# Reading a minibinder's interface with an archaeal DNA-binding protein

The target is a DNA-binding protein from Archaea, or possibly one domain of it. Its site is a mostly helical surface, where nonpolar side chains lie among polar ones beside a short loop.

Target sequence: MSEMTEEGEEGNASAYEKALEEARKERIAELQRRETLKQLLEPAAYERLANIRAASPQTYQQLASLVIYLYQNGQLRGKLSEEALQQLIGKIVSNRRETKITRISK

Starting minibinder, 73 residues: SPENAAELELLGNLPAFLPVIAKSSTPESLDRMIAKAIRSLDRIIEVDPELRPEAEEYKRGFEAFLAKVRAAM

Co-folded model of the target and the binder:
Amino acid sequence: MSEMTEEGEEGNASAYEKALEEARKERIAELQRRETLKQLLEPAAYERLANIRAASPQTYQQLASLVIYLYQNGQLRGKLSEEALQQLIGKIVSNRRETKITRISK
Amino acid sequence: SPENAAELELLGNLPAFLPVIAKSSTPESLDRMIAKAIRSLDRIIEVDPELRPEAEEYKRGFEAFLAKVRAAM
Repeated sequence: MSEMTEEGEEGNASAYEKALEEARKERIAELQRRETLKQLLEPAAYERLANIRAASPQTYQQLASLVIYLYQNGQLRGKLSEEALQQLIGKIVSNRRETKITRISK
Repeated sequence: SPENAAELELLGNLPAFLPVIAKSSTPESLDRMIAKAIRSLDRIIEVDPELRPEAEEYKRGFEAFLAKVRAAM
């Protein structure tokens, strides 16, 4: 019985290579997002966002996604200041607490 | 799906930003953005049973807000 052909071989190497390519694409996309954010934020605001990225990746992701969403929907006039960014950070953190309190108060 | 969950999280945070945005936005641009948010939620409601209850809750909030924006126009 002819069991195997050379062209039937595939497996973990192919899956591993696909995983590496996905990781590379994600890194490129994140660098592109940072370039976009740099253009949407005043220098002090961009620096604060970079500090947030190091300290709280979750808050960074939520804030970055929302800033870009607002830009894509024409809601940004000029670059966001550090003060405006700080207000947005406060709203995100407050929203998390309000949702948590609602679930617990039951 | 992770993509739907991420979009839902973004839309869940959006209402907290509306007072800040409204200071510099026109009613027409707010209407377009909120209408788009509602369409995104409708898609999630249609295709994602696990996220449907939360998406429906957010949709009701955006509909109420949109009605206020339109009444002021």

At the start, the binder's first helix lies across target residues including L66, Y69, L70 and I92, while its second helix meets target Y69, N73 and Q75. All structures here are computed, and the effects on binding are estimates that no experiment has tested.

Each mutant is made from the best design so far, the current lead, and compared with it. Swaps are always in the binder, and they carry forward only if the mutant takes the lead.

## L to F at position 10

What happens when L becomes the aromatic F at position 10, in the first helix? The swap is predicted to destabilize the complex severely. Binder L10 rests against target S65, L66 and Y69, but with phenylalanine the binder has no reliable placement. The rigid ring probably cannot fit the space that leucine fills.

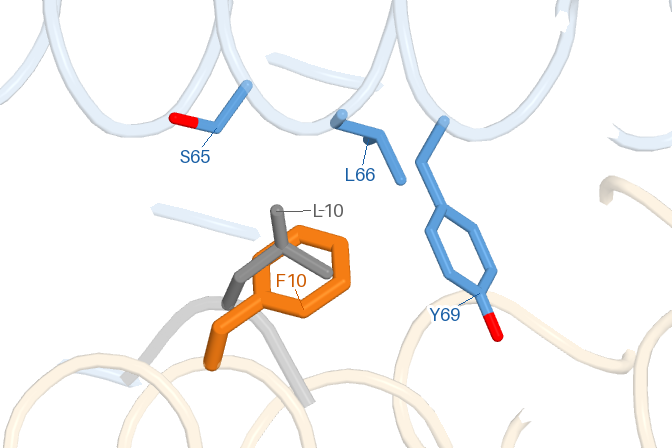
L to F at position 10 beside target S65, L66 and Y69, with the old side chain gray, the new one orange and target residues blue. Here and below, any dashes link polar atoms that lie close in one sampled model; the text counts only contacts that most of the models share.

## K to R at position 23 and P to E at position 53

Does K to R at position 23, with P to E at position 53, make a difference? The modelled interaction stays about the same. These positions, in the first and third helices, make no lasting target contact before or after. Elsewhere, the backbone of binder G12 loses its hydrogen bond to target N95, at no apparent cost.

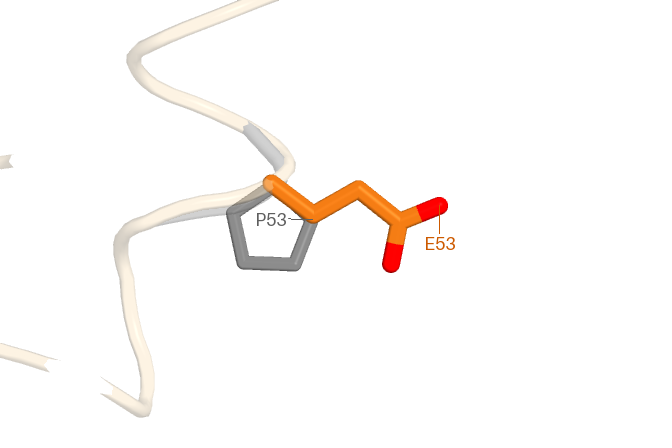
P to E at position 53, with the old binder laid onto the new pose and no target residue close enough to draw.

## F to Y at position 17

How does the first helix take an added hydroxyl, through F to Y at position 17? This mutant underperforms in silico. Binder F17 nestles among target L66, L70, L88 and I92, whereas tyrosine only grazes L88 and K91. A likely reason is that the nonpolar patch offers the hydroxyl neither room nor a hydrogen-bond partner.

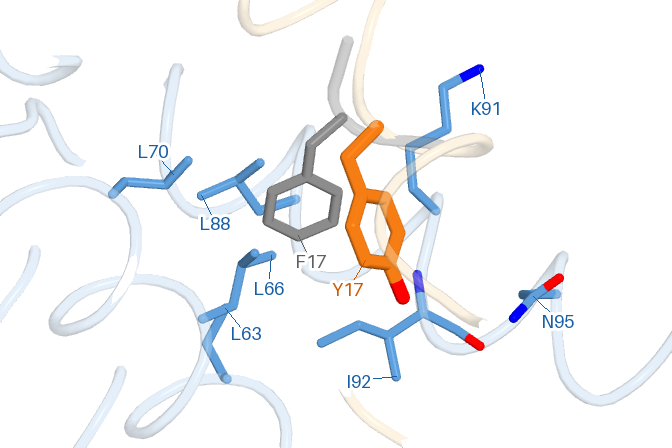
F to Y at position 17, among target residues including L66, L70, L88, K91 and I92.

## F to A at position 17

What if F to A at position 17 removes the ring altogether? The swap is predicted to stabilize the complex, and this mutant becomes the current lead. Alanine keeps contact with target L66 and L70 but gives up L88 and I92. Binder V20 gains packing against target A84, while binder L14 loses target L66 and binder G12 loses its bond to target N95.

Phenylalanine may have been too bulky for the helix to settle well. Alanine is small, nonpolar and helix-favoring, and it shows that touching more of the target need not make a residue better.

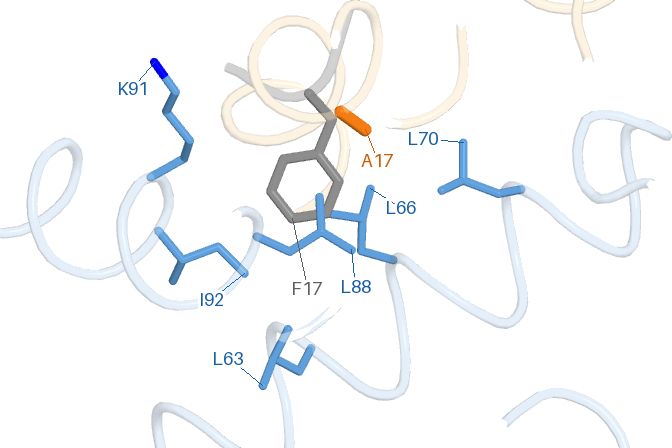
F to A at position 17, with target residues including L66, L70, L88 and I92.

## A to E at position 35

Does a negative charge in the second helix matter, with A to E at position 35? Predicted stability is essentially unchanged. Neither residue holds a target contact, so the charge probably stays in water. Binder G12 regains its bond to target N95 and binder S24 leans on target R77, without a clear benefit.

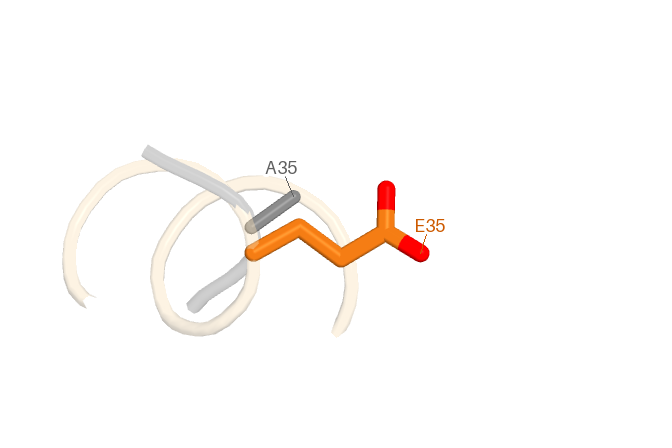
A to E at position 35, with no target residue near enough to show.

## K to Q at position 23 and S to G at position 24

What comes of pairing K to Q at position 23 with S to G at position 24? The mutant runs level with the current lead in silico. At this end of the first helix, position 23 has no steady partner either way. Serine 24 only brushes target Q75 and R77, and glycine still brushes R77, so there seems little to lose.

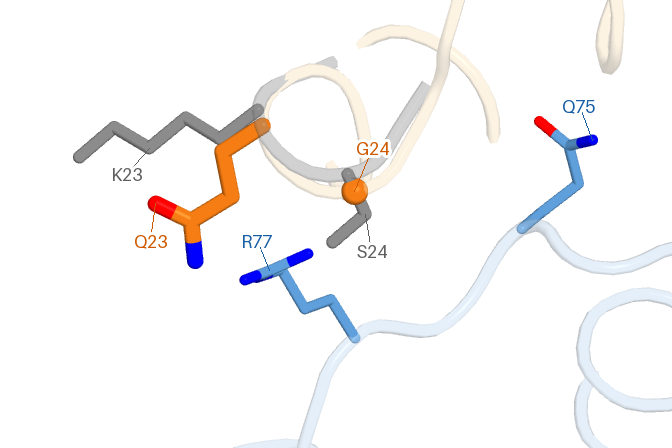
S to G at position 24 and K to Q at position 23, with target Q75 and R77.

## V to P at position 20

How does V to P at position 20, within the first helix, fare? The modelled interaction gets weaker. Valine sits against target A84 and L88, while proline only skims Q87 and L88. Binder A17 also loses target L70 and binder I21 loses target Q75, although binder S24 gains target R77. Proline lacks the backbone NH that a helix uses for hydrogen bonding, so local distortion may explain these wider changes.

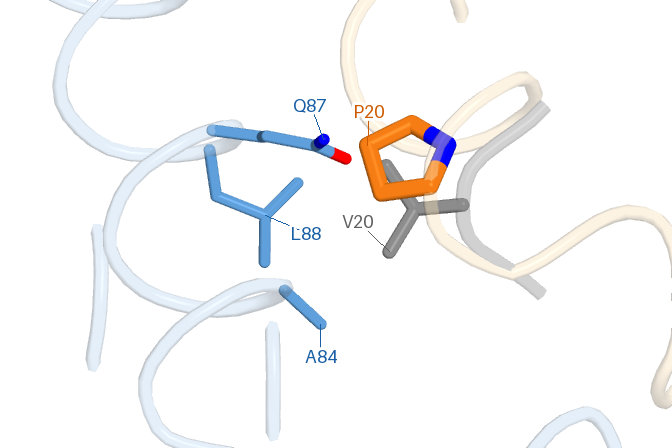
V to P at position 20, beside target A84, Q87 and L88.

## S to G at position 24

What does S to G at position 24 do by itself? It is predicted to leave the complex about as stable as before. Both residues lie at the fringe of target Q75 and R77. Binder L10 loses packing against target L66, and binder A17 against target L70, yet the outcome does not reflect those losses.

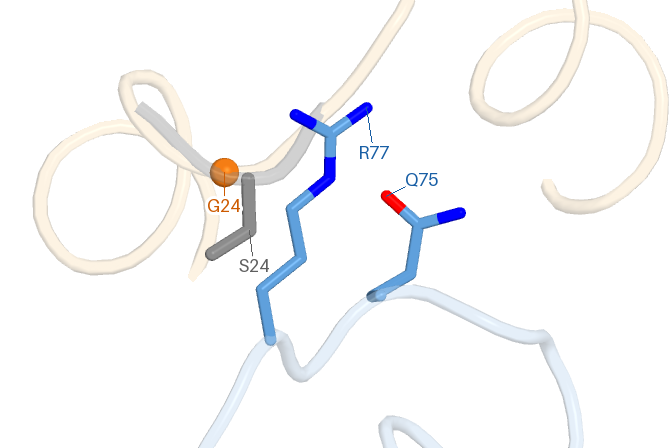
S to G at position 24, near target Q75 and R77.

## S to E at position 24

And if the swap is S to E at position 24? The modelled interaction holds steady. Glutamate could in principle pair with target R77, but it makes only glancing contact there and loses serine's light touch on Q75. Nearby opposite charges do not guarantee a salt bridge.

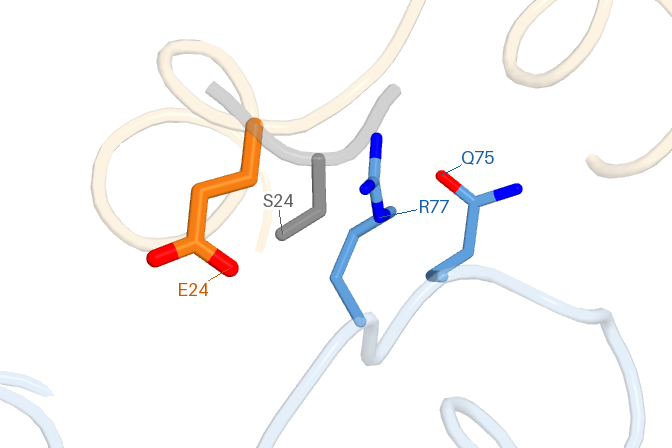
S to E at position 24, with target Q75 and R77.

## A to N at position 17 and L to I at position 30

What follows from A to N at position 17 together with L to I at position 30? The mutant underperforms badly in silico, with no dependable binding arrangement. In the current lead, A17 meets target L66 and L70, while L30, in the second helix, hardly reaches target Q75. A polar amide among leucines is the likelier culprit, but neither swap is tried alone.

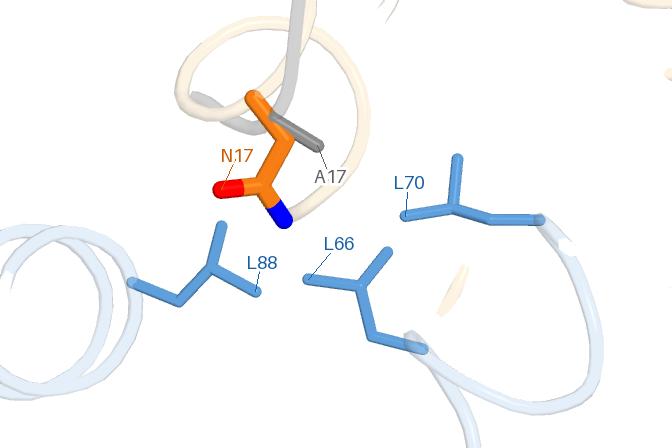
A to N at position 17, laid onto the earlier design's pose, with target L66, L70 and L88.

## A to W at position 37

What does a large ring do in the second helix, with A to W at position 37? The modelled interaction gets far weaker. Alanine just reaches target Y69, and with tryptophan the binder cannot be placed with confidence. Crowding is a plausible cause, since a light contact need not mean there is space to fill.

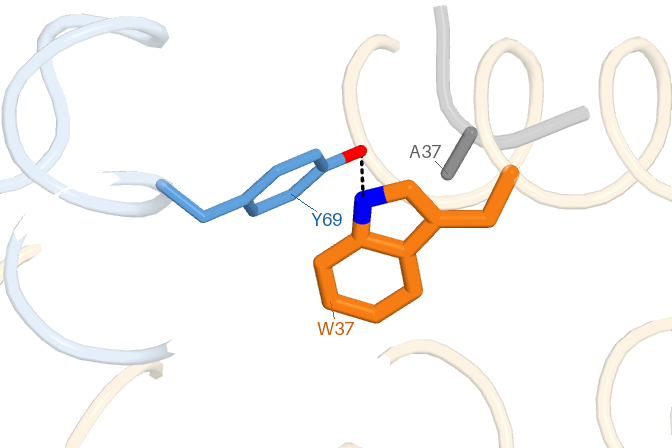
A to W at position 37, next to target Y69.

## A to E at position 17

How does the complex respond to A to E at position 17? The swap is predicted to destabilize it greatly. Alanine's packing against target L66 and L70 gives way to an uncertain pose. Glutamate would probably have to shed water and bury its charge among leucines that cannot compensate.

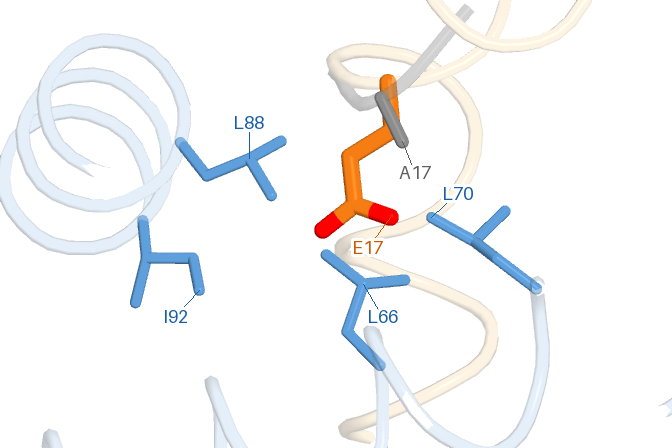
A to E at position 17, overlaid on the earlier design's pose, with target L66, L70, L88 and I92.

## S to T at position 24 and E to I at position 54

Do S to T at position 24 and E to I at position 54 shift the balance? In silico, the mutant roughly ties the current lead. Where serine had only faint contacts, threonine packs against target R77 and forms a backbone hydrogen bond with it. Position 54, in the third helix, stays unengaged, and binder G12 bonds to target N95 again. The added contacts bring no evident gain.

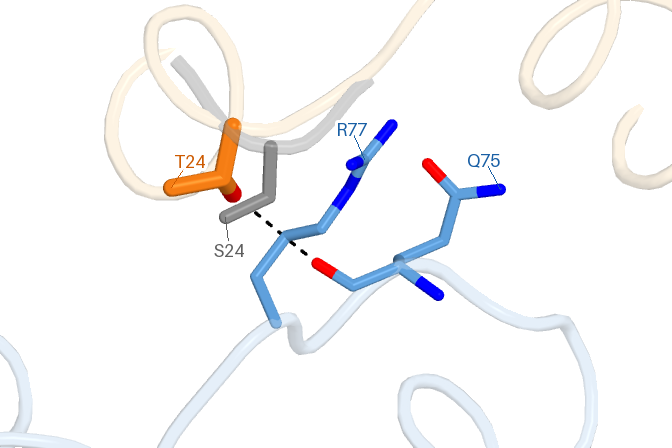
S to T at position 24, beside target Q75 and R77.

## A to G at position 17

What about going smaller, with A to G at position 17? The modelled interaction becomes much weaker, and no convincing pose emerges. Glycine removes the methyl group that meets target L66 and L70, and it also makes a helix more flexible. Either effect could explain why small size alone is not enough.

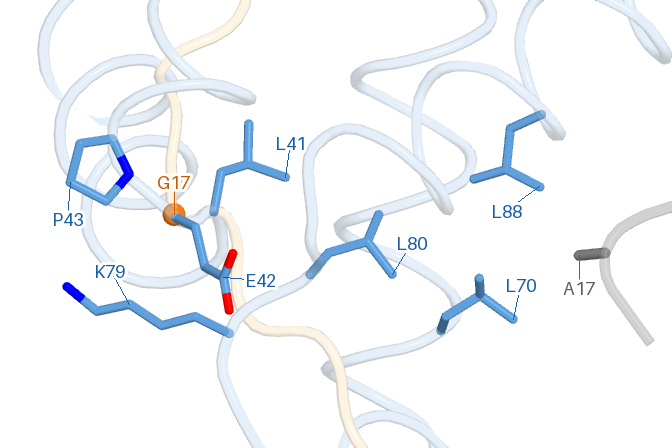
A to G at position 17, laid onto the earlier design's pose, with target residues including L70, L80 and L88.

## E to L at position 9 and K to R at position 36

Where do E to L at position 9 and K to R at position 36 leave the design? Predicted stability scarcely moves. In the first helix, leucine loses glutamate's hydrogen bond to target Q62 but keeps the packing. In the second, arginine grazes target Y69 and N73 as lysine does, and also Q72. The Q62 bond looks dispensable, although the swaps could offset each other.

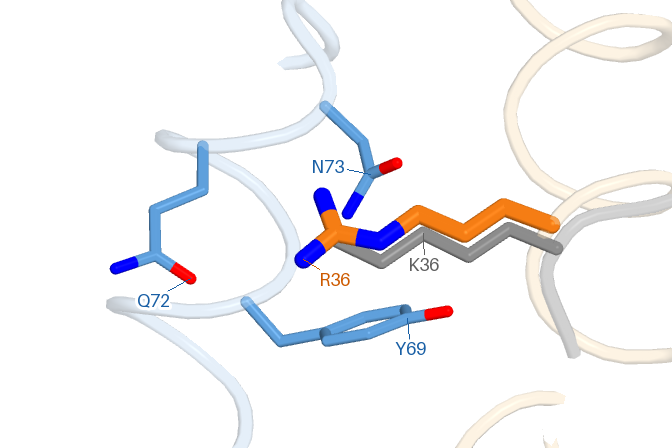
K to R at position 36, with target Y69, Q72 and N73.

## L to D at position 14

What is the effect of L to D at position 14, in the first helix? The mutant underperforms by a wide margin in silico. Leucine lies against target Y69, while aspartate leaves the binder without a credible pose. Short, charged and a poor helix former, aspartate probably cannot replace that nonpolar contact.

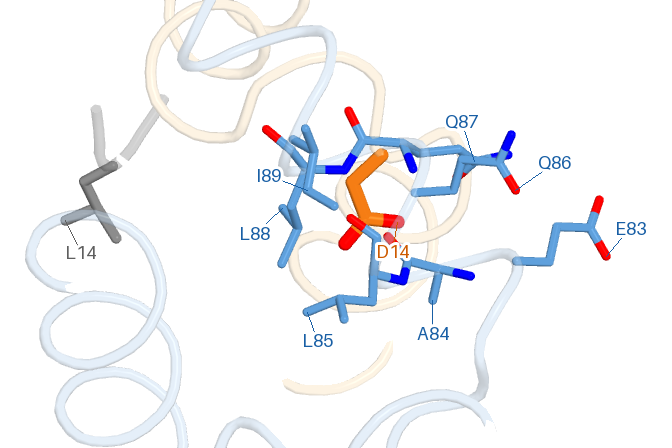
L to D at position 14, overlaid on the earlier design's pose, with target residues E83 through I89.

## P to L at position 15 and M to Q at position 73

How do P to L at position 15 and M to Q at position 73 play out? Together they are predicted to stabilize the complex, and this mutant becomes the current lead. Neither position, in the first helix or at the chain's end, has a steady target contact before or after.

The changes appear elsewhere. Binder L14 regains target L66, binder V20 gains target K91, and binder A16 shifts from target K91 to N95, while binder A17 loses its packing against target L66 and L70. Removing proline may let the helix reseat itself, but the credit cannot be assigned to either swap alone.

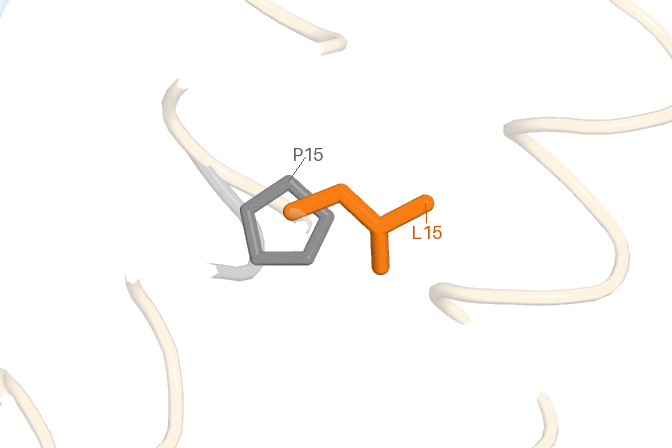
P to L at position 15, with no target residue close enough to draw.

## K to Q at position 23

Does removing a charge, through K to Q at position 23, matter in this setting? The modelled interaction is about as strong as before. Both side chains only skim target Q87, which suggests that the charge contributes little.

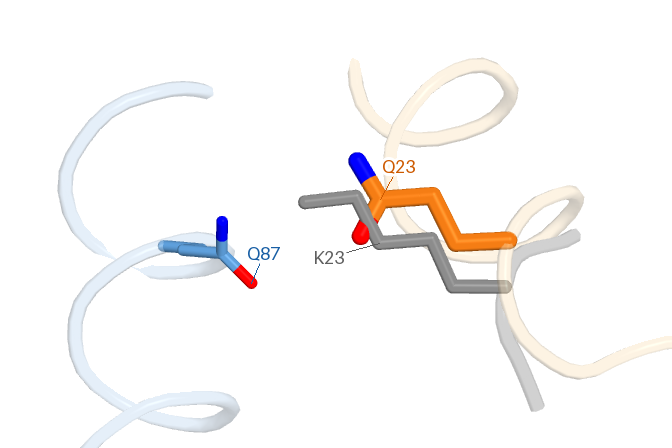
K to Q at position 23, near target Q87.

## The resulting design

The overall best design carries F to A at position 17, P to L at position 15 and M to Q at position 73. It far outperforms the starting design in silico, and its interface is predicted with confidence.

Final sequence: SPENAAELELLGNLLAALPVIAKSSTPESLDRMIAKAIRSLDRIIEVDPELRPEAEEYKRGFEAFLAKVRAAQ

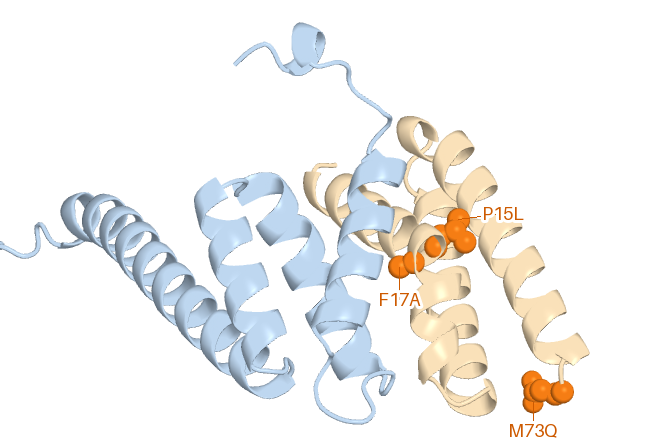
The whole final complex, with the target pale blue, the binder pale orange and side chains that differ from the start as orange spheres.

## What this target wants from a binder

The predictions favor an intact first helix with a nonpolar face. Binder L10 and L14 cover target L66 and Y69, binder V20 meets target Q87, L88 and K91, and binder I21 meets target L70 and Q75. Alanine does best among the residues tried at position 17, perhaps because it lets its neighbors settle.

From the second helix, M33 adds packing around target Y69 and L70. Hydrogen bonds border this core, from binder G12 and N13 to target N95, binder S25 and S29 to target Q75, binder K36 to target N73, and binder E9 to target Q62. Most of these residues are never swapped, so their importance is inferred from the structure. Binder positions 9, 23, 24, 35, 36, 53 and 54 tolerate the swaps tried, without a clear gain.

On the binder, the predictions argue against aromatic bulk at positions 10, 17 and 37, negative charge at 14 and 17, glycine or a polar side chain at 17, and proline at 20 and possibly 15.